The target was dihydropteroate synthase from Bacillaceae, possibly a single domain of it.

Target sequence: MIILDPGIGFAKTAKQNLEVMNQLEQIKSLDYPVLLGTSRKRFIGQVLGTEVDERMEGTGATVCLGITKGCEIVRVHDVLPISRMAKMMDAMLQIGDQ

Starting minibinder sequence: EESRLTAPPPSGPNPDLAAFRPLTPERRARLERLAARLRARGATVTLADPDDPDGYSEAELPAAVFFEFVDEILEAVGGRIIIVEEQ

This is the structural model for those sequences.
């Protein structure tokens, strides 16, 4: 069993992390499940100018982008708000499917 | 005007499973069968209340059990899995 993890926030600059986020479709094209671990990470704070406990919205944005690009698994701290965002994204994508 | 606070980074994942799509009866039955198998491996599993629009399914299980079953979990959920970061 292979799960692809792009390693967001590991050994990468903020710019490199943003680049990986934009390339998730290419990673997903390998047809393995993708685990996205972006929650509260430093690059979010560098973009938003926020500390770790104020990064939930930025985390949500990365999760929503990952969902549009086909990521199946997300690792987050803020389960309820992120699950609501994911549920909303899936509803929108399901209507637009085909 | 903006306030900035600091909190420690998370560590030590303990995956929780959640369904993000409304559960059809067929998918619910599939999840219940999977939940029984996960519970036999020591997992704690709570499936979403179909009447709660904010509800989601949860599981607490060792990471090794999660990765052993991940294909079956993805197939049964049909949506996204959220793993909870702790601390």
């Amino acid at each position: 069993m292979i799960i692809l993890d792009p390693g967001i926030g590991f050994a990468k600059t903020a710019k490199q992390n943003l680049e990986v986020m934009n390339q998730l479709e290419q990673i997903k094209s390998l047809d393995y499940p993708v685990l996205l671990g972006t929650s509260r990470k430093r690059f979010i704070g560098q973009v938003l100018g926020t500390e770790v406990d104020e990064r939930m919205e930025g985390t949500g944005a990365t999760v929503c982008l990952g969902i549009t690009k086909g990521c199946e698994i997300v690792r987050v701290h803020d389960v309820l708000p992120i699950s609501r965002m994911a549920k909303m994204m899936d509803a929108m994508l399901q209507i637009g499917d085909q | 005007e903006e306030s900035r606070l600091t909190a420690p980074p998370p560590s030590g994942p303990n995956p929780d499973l959640a369904a993000f799509r409304p559960l059809t009866p067929e998918r619910r039955a599939r999840l219940e069968r999977l939940a029984a198998r996960l519970r036999a491996r020591g997992a704690t599993v709570t499936l979403a209340d179909p009447d709660d629009p904010d509800g989601y399914s949860e599981a607490e299980l060792p990471a090794a059990v999660f990765f052993e079953f991940v294909d079956e979990i993805l197939e049964a959920v049909g949506g996204r899995i959220i793993i909870v970061e702790e601390q």

All structures and changes in binding described here were computed, not measured in the laboratory.

In the first trial, swapping in L5F left the binder a stronger predicted binder. L5, in its first strand, had made no consistent target contact, whereas the larger aromatic ring reached target L35. This added hydrophobic contact may have helped, and F5 was carried forward.

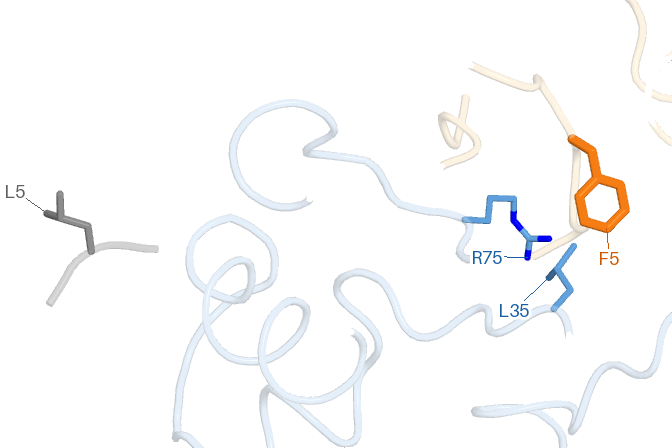
L5F beside target L35 and R75, with the old side chain gray, the new one orange and target residues blue. Dashes in these pictures mark polar contacts in a single prediction; the text goes by what most predictions agree on, which may be fewer bonds.

The next trial examined F66Y, which was predicted to reduce binding sharply. F66, in the binder's second helix, had only grazed target I73, yet the tyrosine variant could not be placed confidently on the target. So slight a contact did not explain the loss, though the added hydroxyl may have been unwelcome in nonpolar surroundings.

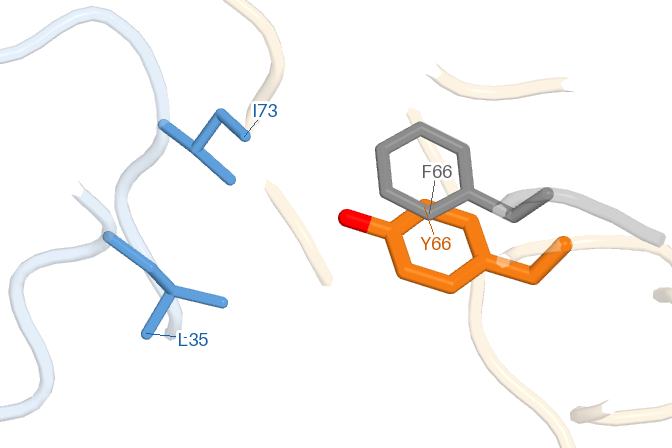
F66Y with target L35 and I73.

With I81A, predicted binding was far worse than that of the best design so far. I81, in the loop before the binder's fourth strand, had rested against target I67, E72, I73 and V74. The variant had no reliable bound position, probably because alanine was too small to cover this largely hydrophobic patch.

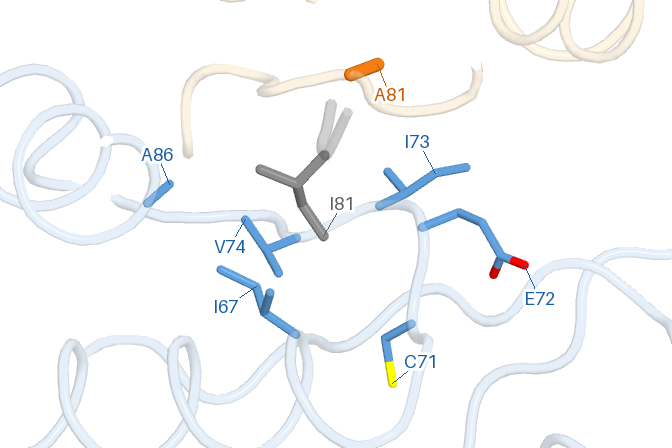
I81A, laid onto the earlier pose, with target I67, E72, I73 and V74.

I82H+V84D was classed as strongly affinity-reducing in the prediction, and its binding mode was uncertain. In the binder's fourth strand, I82 had formed backbone hydrogen bonds with target E72 and V74, and V84 with target V74 and V76, while also contacting target R75. Histidine and especially aspartate favor strands less than β-branched residues do, so either substitution could have undermined this pairing.

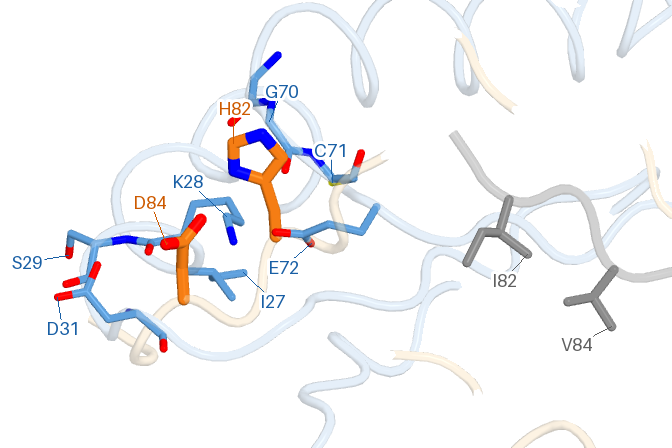
I82H+V84D, laid onto the earlier pose, with target residues including K69, G70, C71 and E72.

Carrying F66R+I83L, the binder formed a much weaker predicted interaction, with no dependable placement. Binder F66 had lain marginally against target I73, and I83, in the fourth strand, against target V74 and S83. Arginine introduced a charge at a hydrophobic position, while leucine kept the greasy character but altered the branching. Their effects could not be separated.

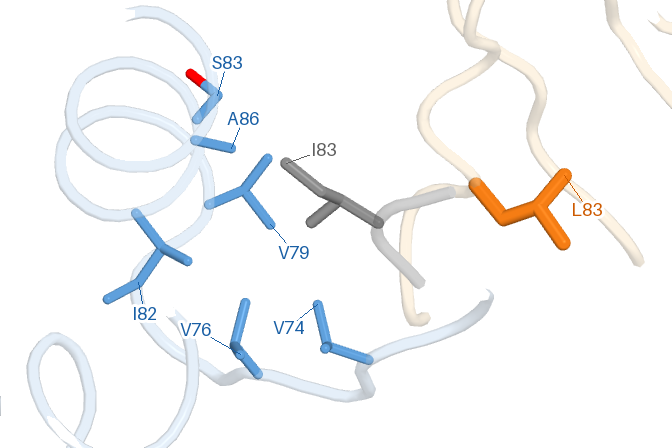
I83L, laid onto the earlier pose, with target V74, V79, I82 and S83.

The N14T variant was about equal to the best design so far in predicted binding. Neither small polar side chain made steady target contact from this binder loop, consistent with a neutral exchange. N14 was retained.

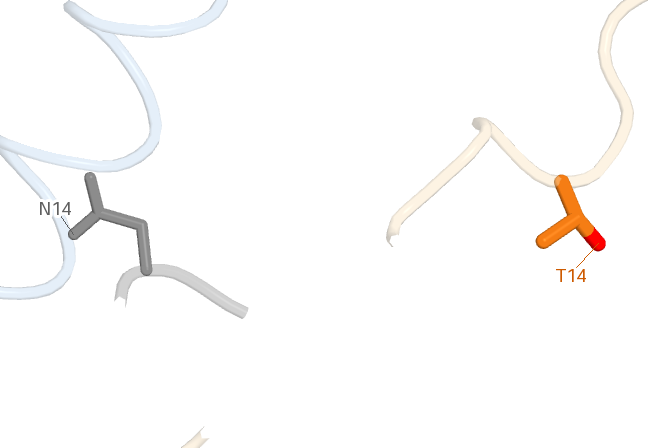
N14T, with no target residue close enough to be drawn.

Swapping in F5I gave a roughly equally good predicted binder. Isoleucine lost the phenylalanine's contact with target L35, and the binder shifted on the target. That contact was therefore apparently dispensable, which weakened it as an explanation for the earlier L5F gain. F5 stayed in place.

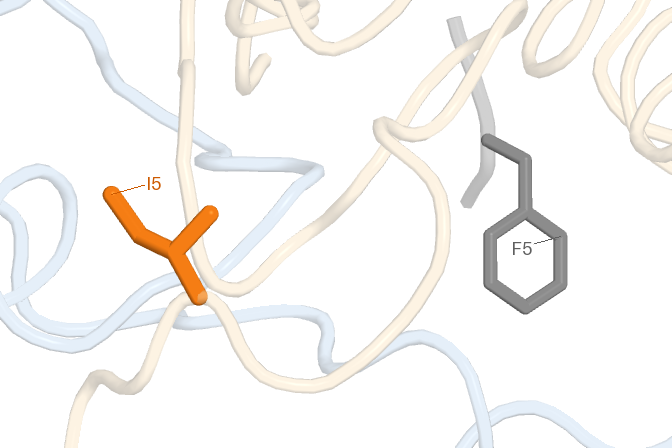
F5I, with no target residue close enough to be drawn.

The following trial tested L74H+R80H, which greatly reduced predicted binding and left the complex poorly defined. L74, in the binder's second helix, had packed against target P33 and E72, while loop residue R80 had lightly touched target E72 and D90. Losing either the leucine's nonpolar surface or the arginine's reach and positive charge near these acidic residues might have been responsible.

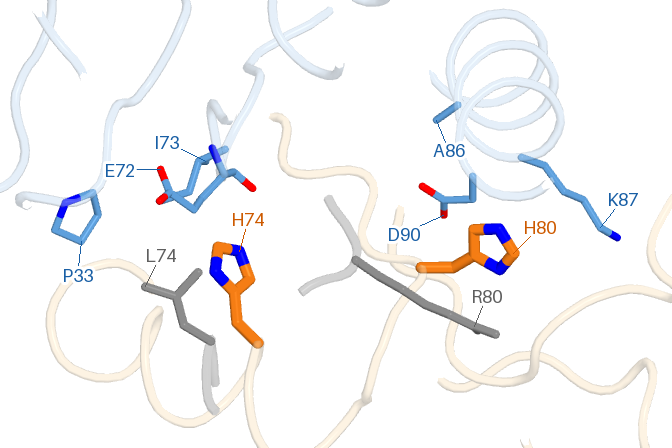
L74H+R80H, laid onto the earlier pose, with target P33, E72 and D90.

For I83K, expected binding fell far below that of the best design so far. Binder I83 had sat against target V74 and S83, and with lysine no convincing bound arrangement emerged. A flexible, charged side chain probably suited this mostly hydrophobic surface poorly.

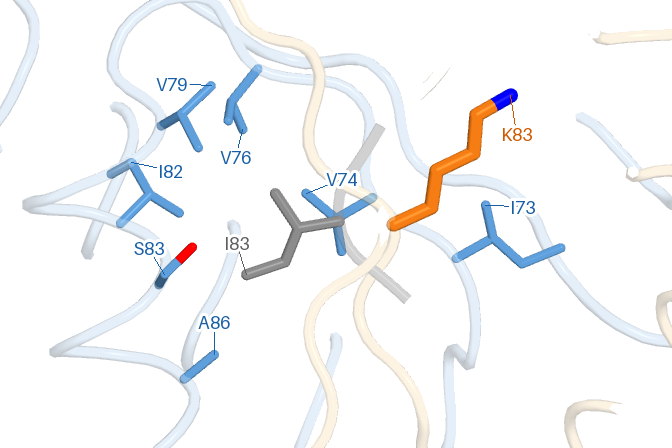
I83K with target V74, V79, I82, S83 and A86.

F66M was predicted to be affinity-reducing, though less severely than F66Y. Methionine preserved the hydrophobicity of the binder residue that had brushed target I73, but the variant's position was again uncertain. Since no replacement tried here matched phenylalanine, its particular shape may have mattered, perhaps in supporting the binder's own fold.

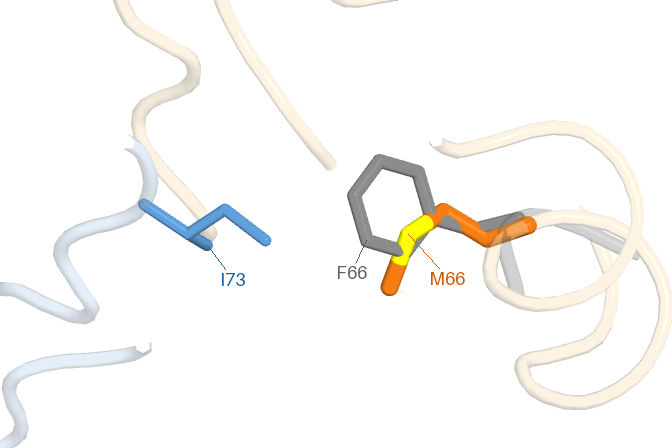
F66M with target I73.

Carrying E2R+D71E, the binder formed a stronger predicted interaction than the best design so far. Position 2, in its first strand, had no stable target contact before or after. At position 71, in its second helix, the longer glutamate kept the negative charge and the contact with target M1. The binder shifted, but these contacts did not explain the gain or assign it to either substitution. Both were carried forward.

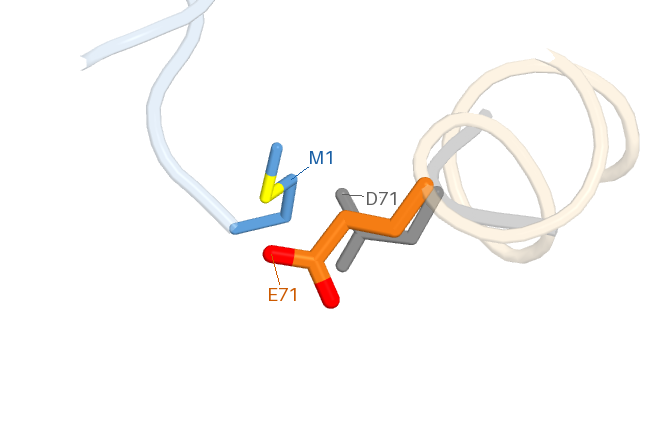
D71E with target M1.

The P13I+E71L variant was a weaker predicted binder. Binder loop position 13 remained without steady contact, while L71 touched target P33 as well as M1. The binder moved, its R80 and I81 gaining hydrogen bonds to the target backbone at C71 and E72, respectively. However, binder F66, F67 and I81 lost packing against target I73, L35 and I67, respectively. The cost could have come from removing the charge, the rigid proline or both.

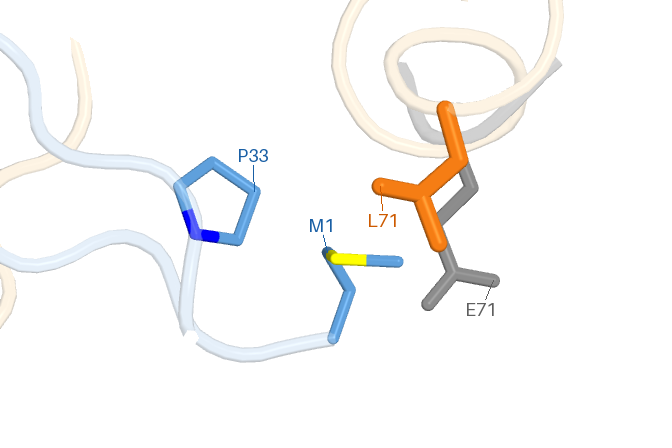
E71L with target M1 and P33.

Swapping in E71W alone also lowered predicted binding. The bulky ring extended the contact from target M1 to Y32 and P33, but the binder was displaced. Its R80 gained contacts with target I67, C71 and E72, while its I81 lost packing against target I67, E72 and V74. Together with E71L, this suggested that extra hydrophobic contact at position 71 did not repay the packing lost elsewhere.

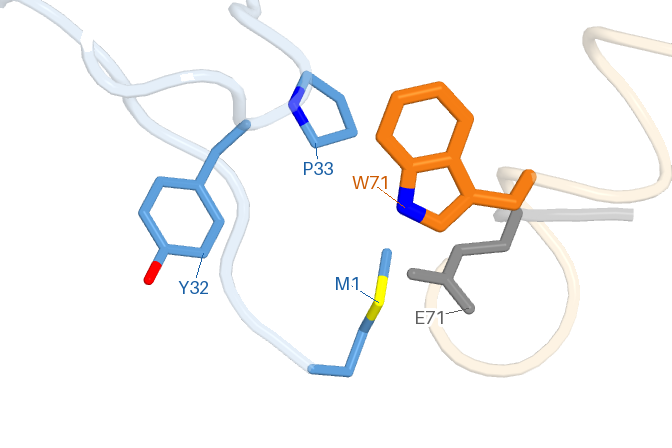
E71W with target M1, Y32 and P33.

Next came T6I, which was predicted to enhance binding. T6, in the binder's first strand, had scarcely reached target V79, whereas isoleucine packed against it. As the binder shifted, its P8 met target S83 and K87 and its D54 met target L80, although its F66 and I81 lost some contacts. Isoleucine kept the strand-favoring branching while replacing a hydroxyl with nonpolar bulk, plausibly a better match for valine. I6 was carried forward.

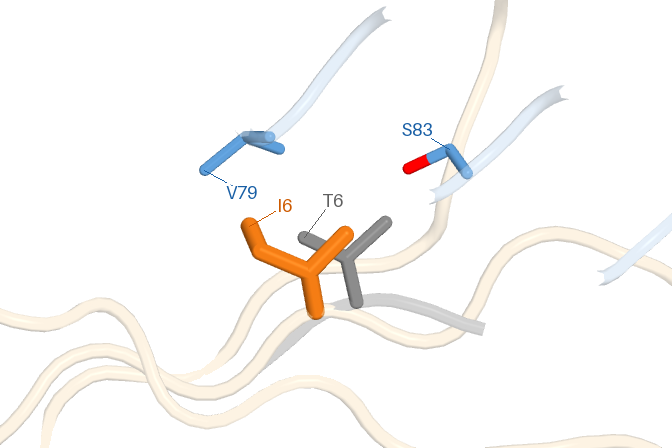
T6I with target V79 and S83.

With R21F+E85D, computed binding was far worse than that of the best design so far. Binder loop residue R21 had touched target Q94, and phenylalanine did not. E85, in the fourth strand, had contacted target R75, V76 and H77, with a salt bridge to R75 and backbone hydrogen bonding to V76. The shorter aspartate kept only the R75 interactions, and the shifted binder also lost its I6 and P8 contacts, though its F20 reached target V79. Weakened strand pairing was a plausible cause, but neither substitution was tested alone.

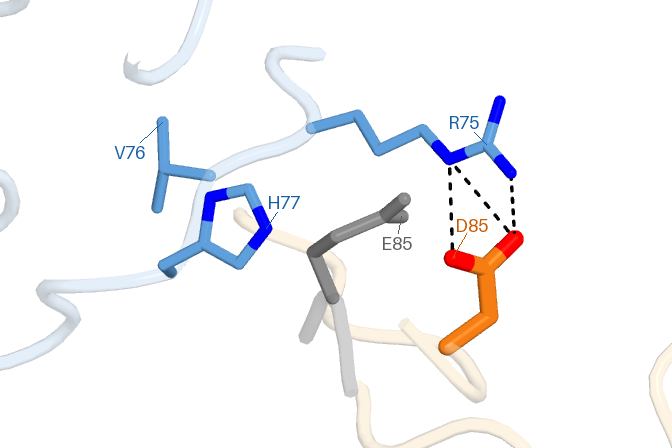
E85D with target R75, V76 and H77.

S3I+G78S was classed as affinity-enhancing in the prediction. Position 3, in the binder's first strand, had no regular target contact either way, and loop position 78 gave up a faint one with target Q94. Binder L74 gained target I73, while binder P8, F20 and R21 lost peripheral contacts. These changes offered no clear explanation, though either substitution might have steadied the binder's own structure. Both were kept.

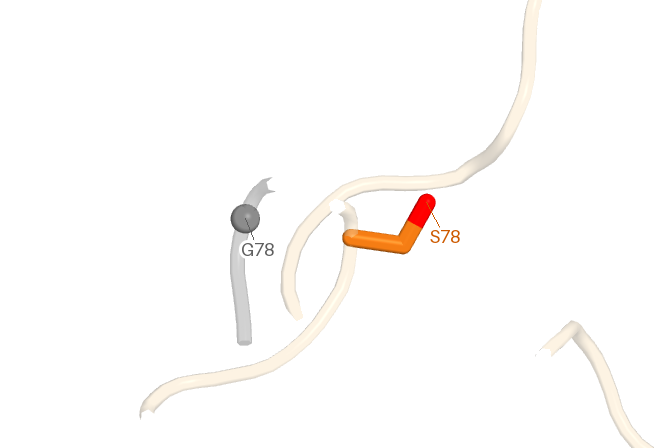
G78S, with no target residue close enough to be drawn.

The best design overall carried E2R+S3I+L5F+T6I+D71E+G78S. It had a confidently modelled interface and was predicted to bind far better than the starting design.

Final sequence: ERIRFIAPPPSGPNPDLAAFRPLTPERRARLERLAARLRARGATVTLADPDDPDGYSEAELPAAVFFEFVEEILEAVSGRIIIVEEQ

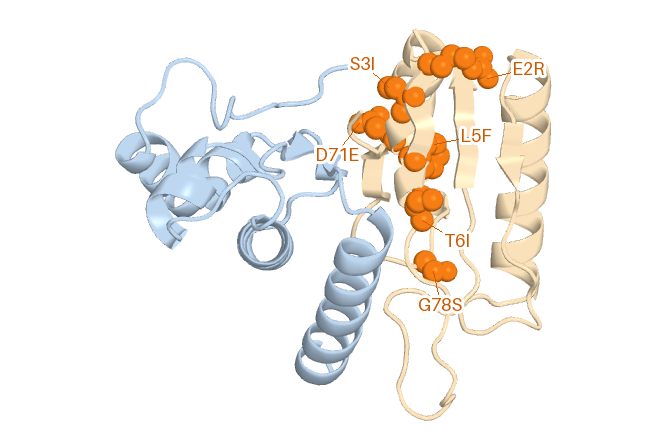
The final complex, with the target pale blue, the binder pale orange and the side chains that differ from the start as orange spheres.

The predictions favored a binder that paired a strand with target E72 to V76. In the final model, binder I82, V84 and E86 supplied the backbone hydrogen bonds, and E86 formed a salt bridge with target R75. The pairing sat one residue further along the binder than at the start and varied between models, so its exact register was uncertain.

Hydrophobic side chains were favored around this strand: binder I81 against target I67 and V74, I83 against target V74 and I82, and I6 against target V79. The second helix placed F67 and V70 on target I3 and L74 on target P33, and did best with phenylalanine at 66 and an acidic residue at 71, near target M1. Binder R80 complemented the acidic target residues D90 and D97, although it was never changed alone.

The predictions disfavored shrinking binder I81, placing a charge at 83, replacing F66 or adding hydrophobic bulk at 71. On the evidence of paired substitutions only, they also argued against histidine or aspartate within the pairing strand.